Q: The target is dihydrofolate reductase from Massilicoli timonensis.

Target sequence: MIACIVCMSPNGVIGKDGVMPWHDPQELHYFKEQTMGKDILMGSVTYAHLPNPLPGRKIHVLTRHTNIIQKEAITLWSEKAAVLDRWKDSDDILMVCGGASIYEQFLPYAKRLYLSILKTNYEGDRFFPAFDEEMWELIEKRQYATFDAYQLQRKTK

Starting nanobody, numbered sequentially along the chain: QVQLQESGGGLVQAGGSLRLSCAASGTTVKSRAYGWYRQAPGKQREWVAGITFLDDTYYADFVKGRFTISRDNAKNTVFLQMNSLKPEDTAVYYCNRIGYDGPDSDYPWGKGTQVTVSS

The two are predicted to dock like this:
């Protein structure tokens, strides 16, 4: 199963100059809780900007570059199709973590969306891709001091 | 073709109120994220308020407690209620889908509606 997990500003920003323009420790803890013990997928820019390794998660990077500086053991993928073949119809969960190009490629296949919306607005140059909100139902909403967390499920046809 | 038409602007004294409307055609406002934006002369367009597809609302700090975003699905319209207006609120106001504000978007920007707040 493919799921997406994203934190964005109220106007849909997910990044500025290749990084998140905010630092929210409570949202980072939420991200850790949702991803712990799972396979996670990201692009090379997102991986390069991680401040530290992500212990307890199996890291996958989708990139055509072969010279990635590895901070830990990672699995490299050169083709979206190979990633989809492994996880699209599996009982195993792949958590897609960005950036914008990676969300755009995998969101059409995602059955679950973990969406955090910050309560403070931030300017940026990368946005979460548009999606058909009518195709998604709310499973759970959690309210935090600095953000709201939505867990959404794709409706069955 | 998607069209978003803003209306309800005008000239108002400081402390006054206006209600802006964003009428959609070729798309729906139901279950979609919409925002209001504004552009003052010589400045870049800035986000003012947003409503999520689940009807949760968010506001820029400079308008919190004064502005309210809402929608009416039957009228296919998004609203911005603007109270306690200040001269610095003077701008052209636009609506759009959140995340659709790029030049190649399927959601083209409308002409906007002018809001002028006199002291």
């Amino acid at each position: 199963m493919i799921a997406c997990i994203v934190c964005m500003s109220p106007n849909g920003v997910i990044g500025k100059d290749g990084v998140m323009p905010w630092h929210d420790p409570q949202e980072l803890h939420y991200f850790k809780e949702q991803t712990m013990g799972k396979d996670i997928l990201m692009g090379s820019v997102t991986y390069a900007h991680l401040p530290n390794p992500l212990p307890g998660r199996k890291i996958h990077v989708l990139t055509r570059h072969t010279n990635i500086i590895q901070k830990e053991a990672i699995t490299l993928w050169s083709e979206k199709a190979a990633v989809l073949d492994r996880w699209k119809d599996s009982d195993d969960i792949l958590m897609v973590c960005g950036g914008a190009s990676i969300y755009e490629q995998f969101l059409p296949y995602a059955k679950r969306l973990y969406l955090s919306i910050l309560k403070t607005n931030y300017e940026g140059d990368r946005f979460f891709p548009a999606f058909d909100e009518e195709m998604w139902e709310l499973i759970e909403k959690r309210q935090y001091a600095t953000f709201d967390a939505y867990q959404l499920q794709r409706k069955t046809k | 073709q998607v069209q978003l038409q803003e209306s309800g602007g005008g000239l108002v004294q400081a402390g006054g109120s206006l209600r802006l409307s964003c009428a959609a055609s070729g798309t729906t406002v139901k279950s979609r994220a919409y925002g209001w934006y504004r552009q003052a002369p010589g400045k870049q367009r800035e986000w003012v308020a947003g409503i999520t597809f689940l009807d949760d609302t968010y506001y820029a700090d400079f308008v919190k407690g004064r502005f309210t975003i809402s929608r009416d699905n039957a009228k296919n319209t998004v609203f911005l209620q603007m109270n306690s207006l200040k001269p610095e609120d003077t701008a052209v106001y636009y609506c759009n889908r959140i995340g659709y504000d790029g030049p190649d978007s399927d959601y083209p920007w409308g002409k906007g509606t002018q809001v002028t707040v006199s002291s």

All structures and binding effects discussed here are computed, not measured in a laboratory.

What does Phe53Tyr/Leu54Tyr do in the nanobody's CDR2?

A: It comes out far behind in the prediction, with no reliable placement on the target. In the starting design, Phe53 rests against the target's Glu133 and Leu152, and Leu54 against its Leu138 and Tyr150. Tyrosines bring extra bulk and hydroxyls that may not suit this largely nonpolar patch, though either mutation could be responsible.

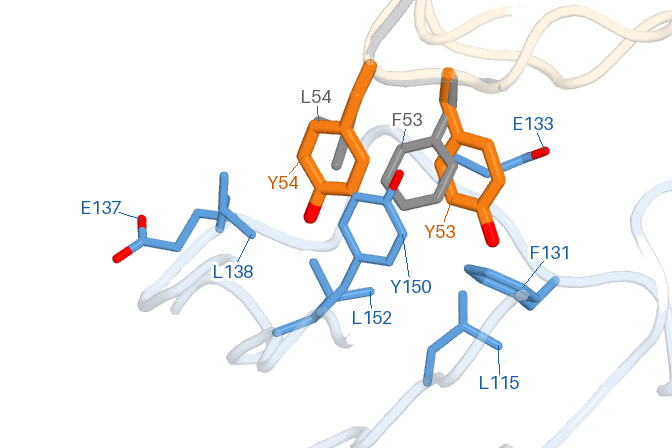
Phe53Tyr/Leu54Tyr overlaid on the earlier pose near the target's Glu133, Leu138, Tyr150 and Leu152, with old side chains gray, new ones orange and target residues blue. Here and below, any dashes link polar atoms that lie close in one sampled model; some don't hold up in repeat predictions, and the text doesn't count them.

Q: What about Gly99Thr in CDR3?

A: That is a large predicted loss. Gly99 only grazes the target's Asn11, and the variant's binding position is uncertain. A side chain that branches next to the backbone may sit badly in this loop, but the contacts do not establish that.

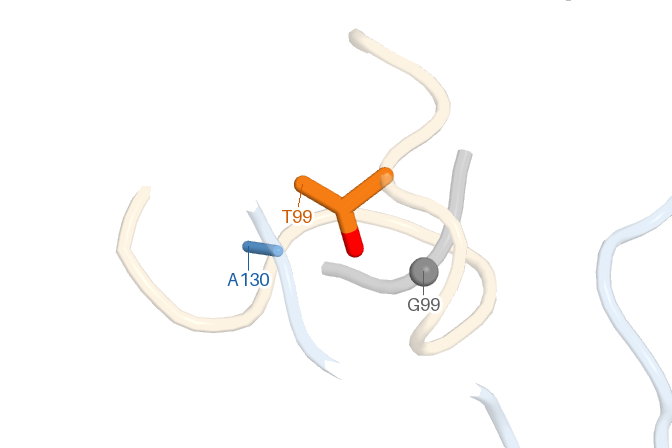
Gly99Thr with the target's Ala130.

Q: How does Phe53Arg fare?

A: It is predicted to bind much worse. Arginine could in principle pair with the target's Glu133, yet no dependable pose emerges. Giving up the ring that lies against the target's Leu152 probably costs more than the charge offers.

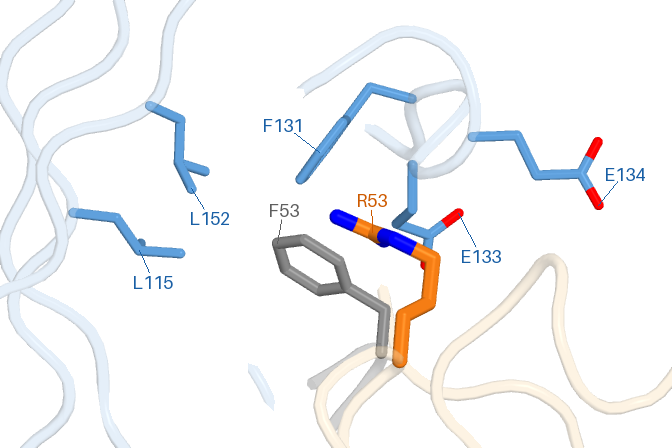
Phe53Arg overlaid on the earlier pose, near the target's Phe131, Glu133 and Leu152.

Q: And Asp56Ile, also in CDR2?

A: The modelled interaction gets much weaker. Asp56 forms a salt bridge with the target's Lys141 and both touches and hydrogen-bonds to its Tyr150. Isoleucine can supply neither polar interaction, which plausibly explains why the variant has no settled placement.

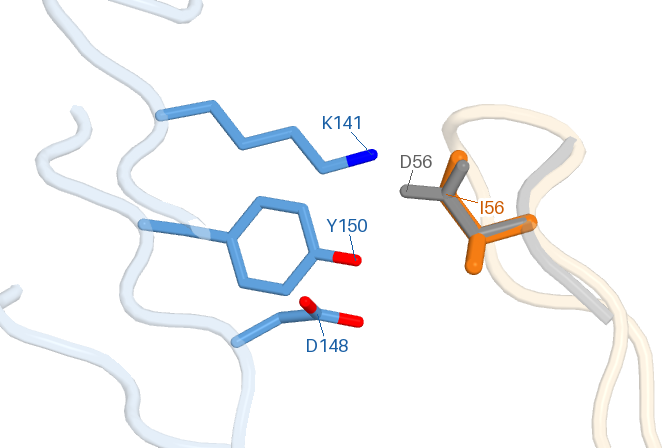
Asp56Ile overlaid on the earlier pose, with the target's Lys141, Asp148 and Tyr150.

Q: What happens with Ser31Ala/Leu54Arg?

A: This is a far poorer predicted binder, and its pose is unresolved. Ser31, in CDR1, only brushes the target's Glu133 and Glu134, whereas Leu54 sits against its Leu138 and Tyr150. A charge on that nonpolar surface is the likelier problem, although the step does not separate the mutations.

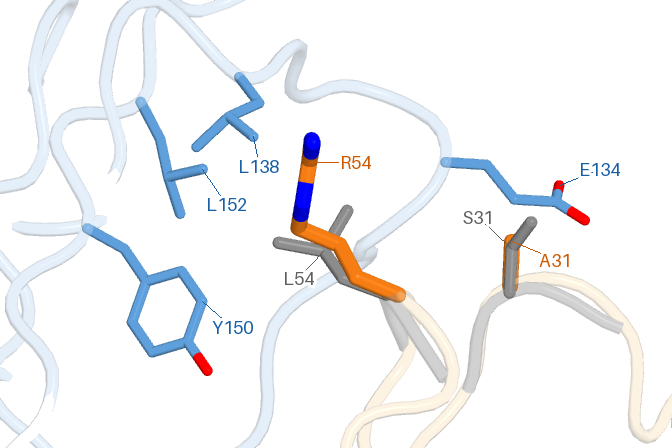
Ser31Ala/Leu54Arg overlaid on the earlier pose, near the target's Glu134, Leu138 and Tyr150.

Q: What is the result for Phe53Leu?

A: It falls well behind in the prediction. Leucine keeps the position hydrophobic, but the nanobody still lacks a trustworthy pose. The surface formed by the target's Glu133 and Leu152 seems to need phenylalanine's size or flat shape as well.

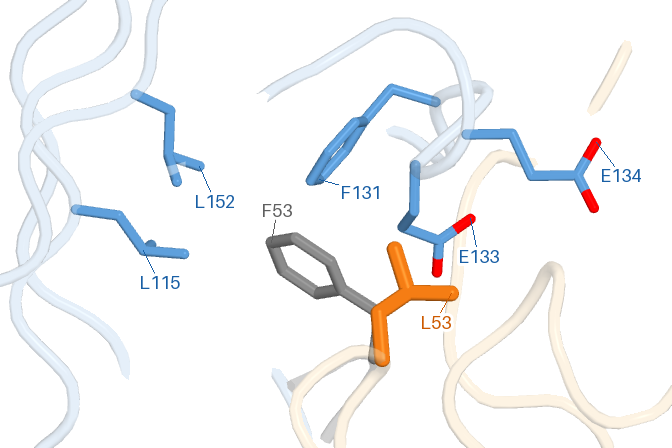
Phe53Leu overlaid on the earlier pose, near the target's Phe131, Glu133 and Leu152.

Q: What does Arg32Lys/Tyr34Trp do in CDR1?

A: Predicted binding is about unchanged, so the starting design remains the incumbent. Arg32 lightly touches the target's Asp132 and Glu133, and lysine here only skims Glu133. Neither aromatic residue at 34 makes lasting contact. The nanobody's Ser31 settles against the target's Glu134, without evident benefit.

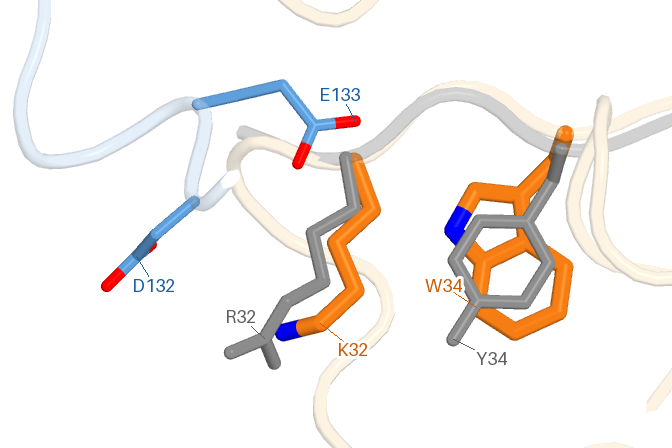
Arg32Lys/Tyr34Trp with the target's Asp132 and Glu133.

Q: How about Ser31Gly/Tyr58Phe?

A: The pair brings a large predicted loss and leaves the pose in doubt. Tyr58, in CDR2, lies against the target's Pro10, Ile117 and Lys119 and hydrogen-bonds to its Asp148 and Tyr150. Phenylalanine lacks the hydroxyl for those bonds. That is a plausible cause, though glycine at 31 may also loosen CDR1.

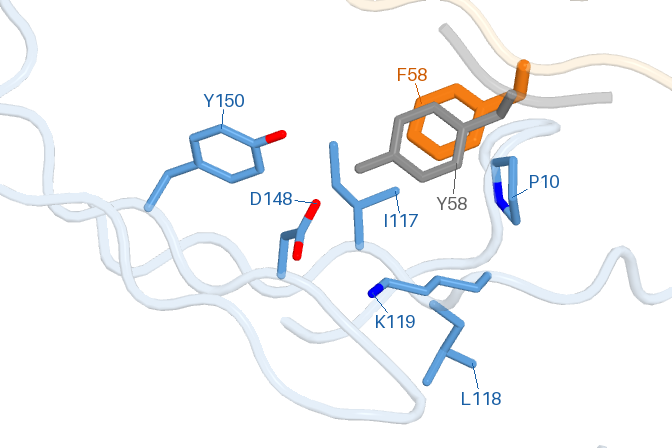
Tyr58Phe among the target's Pro10, Ile117, Lys119, Asp148 and Tyr150.

Q: Where does Phe53Asn land?

A: Far behind the incumbent in the prediction. A small polar amide is unlikely to replace the ring against the target's Glu133 and Leu152, and no convincing placement appears. Charged, aliphatic and polar replacements have now each lost on their own, suggesting that the ring itself matters.

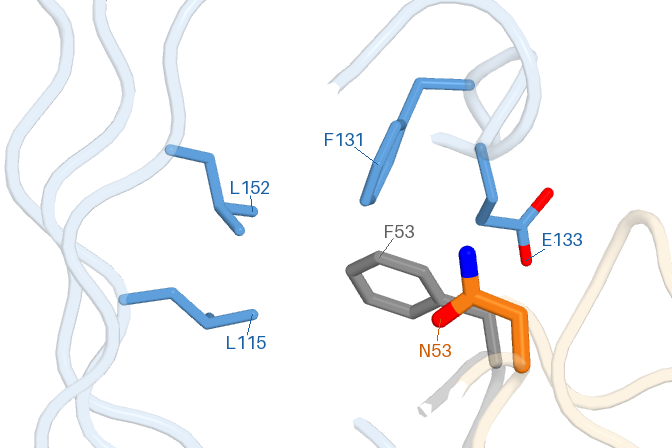
Phe53Asn overlaid on the earlier pose, near the target's Phe131, Glu133 and Leu152.

Q: What comes of Arg32Lys/Asp101Ser?

A: It is a large predicted gain and becomes the incumbent, so both mutations carry forward. Lys32 forms a salt bridge with the target's Glu134, where arginine only brushed the neighboring acids. In CDR3, Asp101 grazed the target's Phe127, and Ser101 has no persistent partner in this model. Removing a negative charge may help near the target's acidic stretch from Asp132 to Glu134. Lys32 gave no gain alongside Trp34, however, and neither mutation is tested alone, so the credit belongs to the pair.

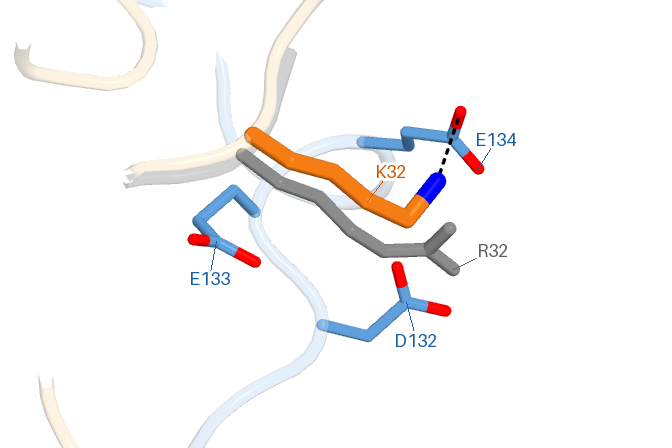
Arg32Lys with the target's Asp132, Glu133 and Glu134.

Q: On that incumbent, what does Lys32Tyr/Ile98Val do?

A: The modelled interaction weakens sharply. Tyr32 leans on the target's Asp132 but cannot keep the salt bridge to Glu134, and the nanobody's Arg97 loses its bridge to Glu133. Ser31 gains a hydrogen bond to the target's Glu134, while Val98 touches its Asn11 as isoleucine did. Lost charge pairing is the likelier explanation, though the smaller valine may contribute.

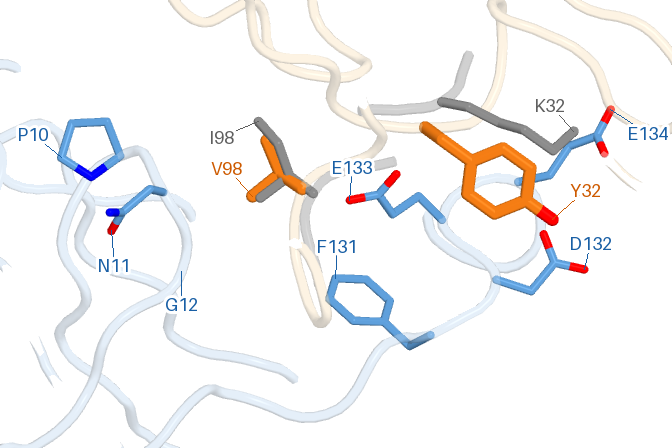
Lys32Tyr/Ile98Val with the target's Asn11, Asp132, Glu133 and Glu134.

Q: And Tyr100Glu in CDR3?

A: It is predicted to bind worse. Glutamate still contacts the target's Ala130, as tyrosine does, and the nanobody's Arg97 gains a hydrogen bond to the backbone of the target's Phe131. The contacts alone do not explain the loss, but trading a broad ring for a negative charge near an acidic surface may be unfavorable.

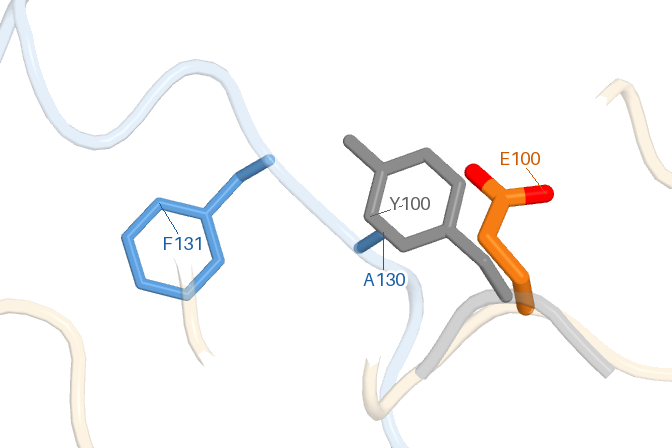
Tyr100Glu beside the target's Ala130 and Phe131.

Q: How does Asp56Glu/Tyr58Val do?

A: It is a much poorer predicted binder, with no reliable pose. Glutamate keeps the charge, but its extra length may misalign the bonds to the target's Lys141 and Tyr150. Valine drops both the ring that covers the target's Pro10, Ile117 and Lys119 and the hydroxyl that reaches Asp148 and Tyr150. Either change could account for the result.

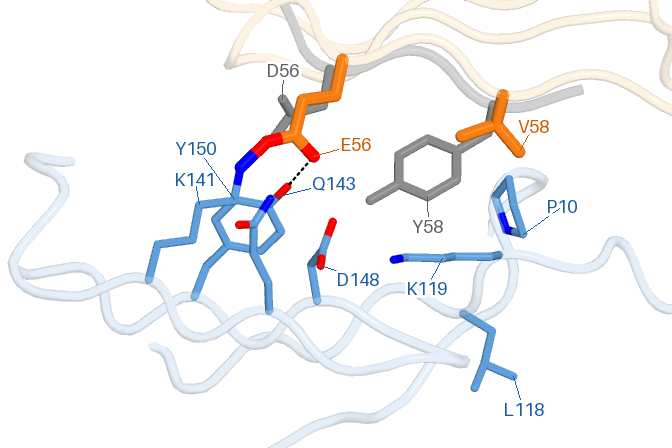
Asp56Glu/Tyr58Val with the target's Pro10, Lys119, Lys141, Asp148 and Tyr150.

Q: What about Phe53Tyr/Asp56Trp?

A: The prediction puts it far behind and cannot place it with confidence. Tryptophan removes the carboxylate that pairs with the target's Lys141, and tyrosine adds a hydroxyl to the ring beside its Leu152. Tyr53 has appeared only with other mutations, so its own cost is unknown.

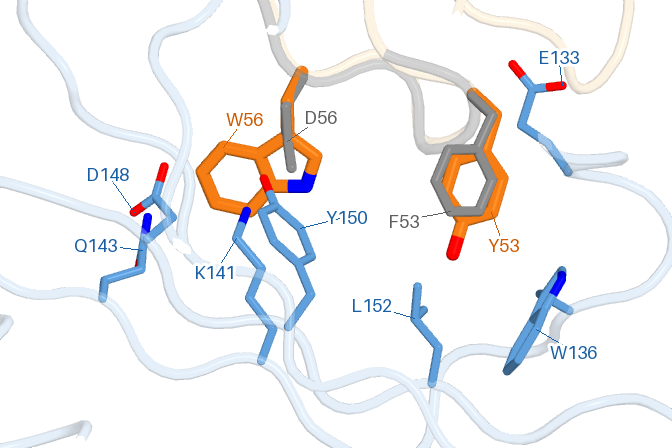
Phe53Tyr/Asp56Trp overlaid on the earlier pose, near the target's Glu133, Lys141, Tyr150 and Leu152.

Q: What does Gly99Pro do?

A: It comes out ahead in the prediction and joins Lys32 and Ser101 in the new incumbent. Glycine made only glancing contact with the target's Ala130, whereas proline nestles against its Asn11 and Phe127. Lys32 now forms salt bridges with the target's Asp132 and Glu133 and rests against Glu134. Meanwhile, Arg97 gives up its bridge to Glu133, and Tyr100 leaves Ala130. Proline probably adds useful surface and holds CDR3 in a favorable shape. Since threonine lost here on the starting design, simply adding a side chain seems insufficient.

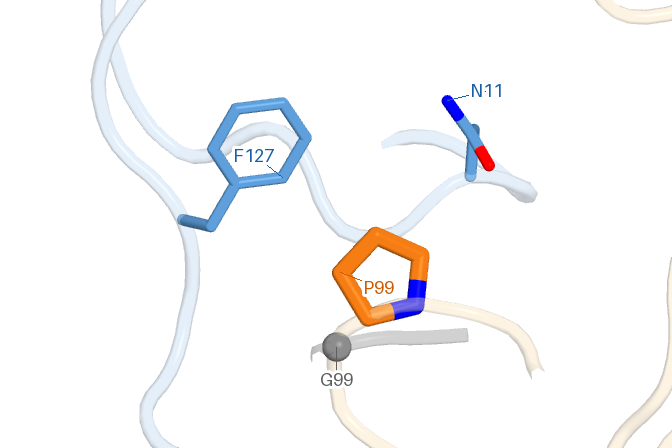
Gly99Pro with the target's Asn11 and Phe127.

Q: What follows from Ser105Thr, further along CDR3?

A: The modelled interaction gets weaker. Serine just reaches the target's Ala130, and threonine has no stable contact. Lys32 also loses its salt bridges to the target's Asp132 and Glu133 and its contact with Glu134. The added methyl may shift the loops, though the contacts do not show how the effect reaches CDR1.

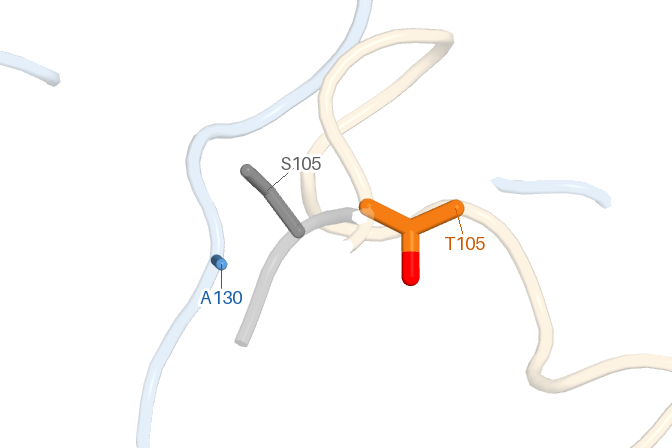
Ser105Thr near the target's Ala130.

Q: And Phe53Leu/Leu54Val?

A: That is a large predicted loss. Leu53 still touches the target's Glu133 but no longer Leu152, while Val54 stays against Leu138 and Tyr150. The nanobody's Asp56 ends up near the like-charged Asp148 of the target, and Lys32 loses its bridges to Asp132 and Glu133. The smaller side chains may let the nanobody sit differently, which fits the earlier loss with Phe53Leu alone.

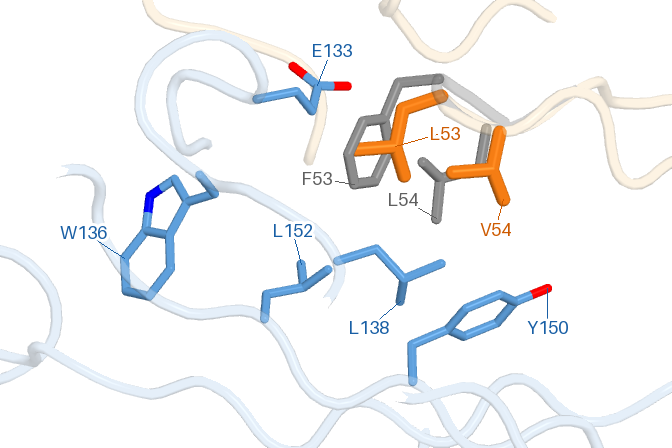
Phe53Leu/Leu54Val with the target's Glu133, Leu138, Tyr150 and Leu152.

Q: Which design is best overall?

A: The one carrying Arg32Lys/Gly99Pro/Asp101Ser. It is predicted to bind far better than the starting nanobody, and its interface is modelled with confidence.

Its sequence: QVQLQESGGGLVQAGGSLRLSCAASGTTVKSKAYGWYRQAPGKQREWVAGITFLDDTYYADFVKGRFTISRDNAKNTVFLQMNSLKPEDTAVYYCNRIPYSGPDSDYPWGKGTQVTVSS

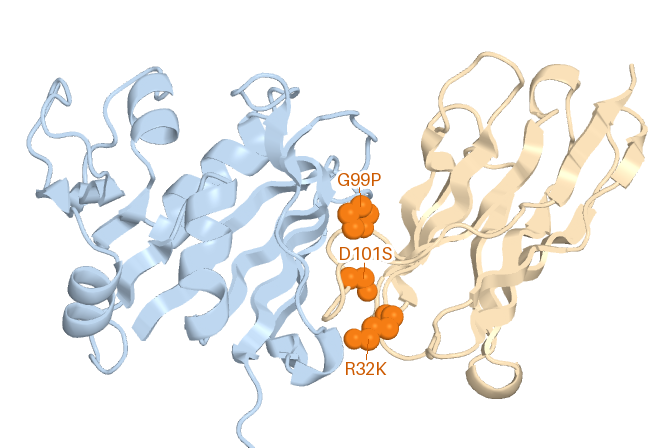
The whole final complex, with the target pale blue, the nanobody pale orange and side chains that differ from the start as orange spheres.

Q: What does this target want from a binder?

A: The predictions favor keeping the CDR2 contacts as they are. That means phenylalanine at 53 against the target's Glu133 and Leu152, and a hydrophobic leucine at 54 against Leu138 and Tyr150. It also means a short acid at 56 for the target's Lys141 and Tyr150, and a tyrosine at 58, with its ring on Pro10, Ile117 and Lys119 and its hydroxyl toward Asp148 and Tyr150. The evidence is firmest for 53 and 56, since 54 and 58 change only in pairs.

At the target's acidic stretch from Asp132 to Glu134, they favor a positive lysine at 32 together with a neutral serine at 101. In the final model, Ser101 and the backbones of the nanobody's Ala33 and Gly102 hydrogen-bond to the target's Glu133.

In CDR3, they favor proline at 99 against the target's Asn11 and Phe127, and an aromatic residue at 100, where tyrosine ends up against Met8 and Phe131. The backbones of Tyr100 and Gly102 bond to that of the target's Phe131, and Pro103 rests on its Asp132. The nanobody's Ile98 and framework residues Tyr37 and Trp47 gather around the target's Asn11.

The predictions argue against losing the ring at 53 or the acid at 56, putting threonine at 99 or 105, and bringing negative charge into CDR3 near the target's acidic stretch.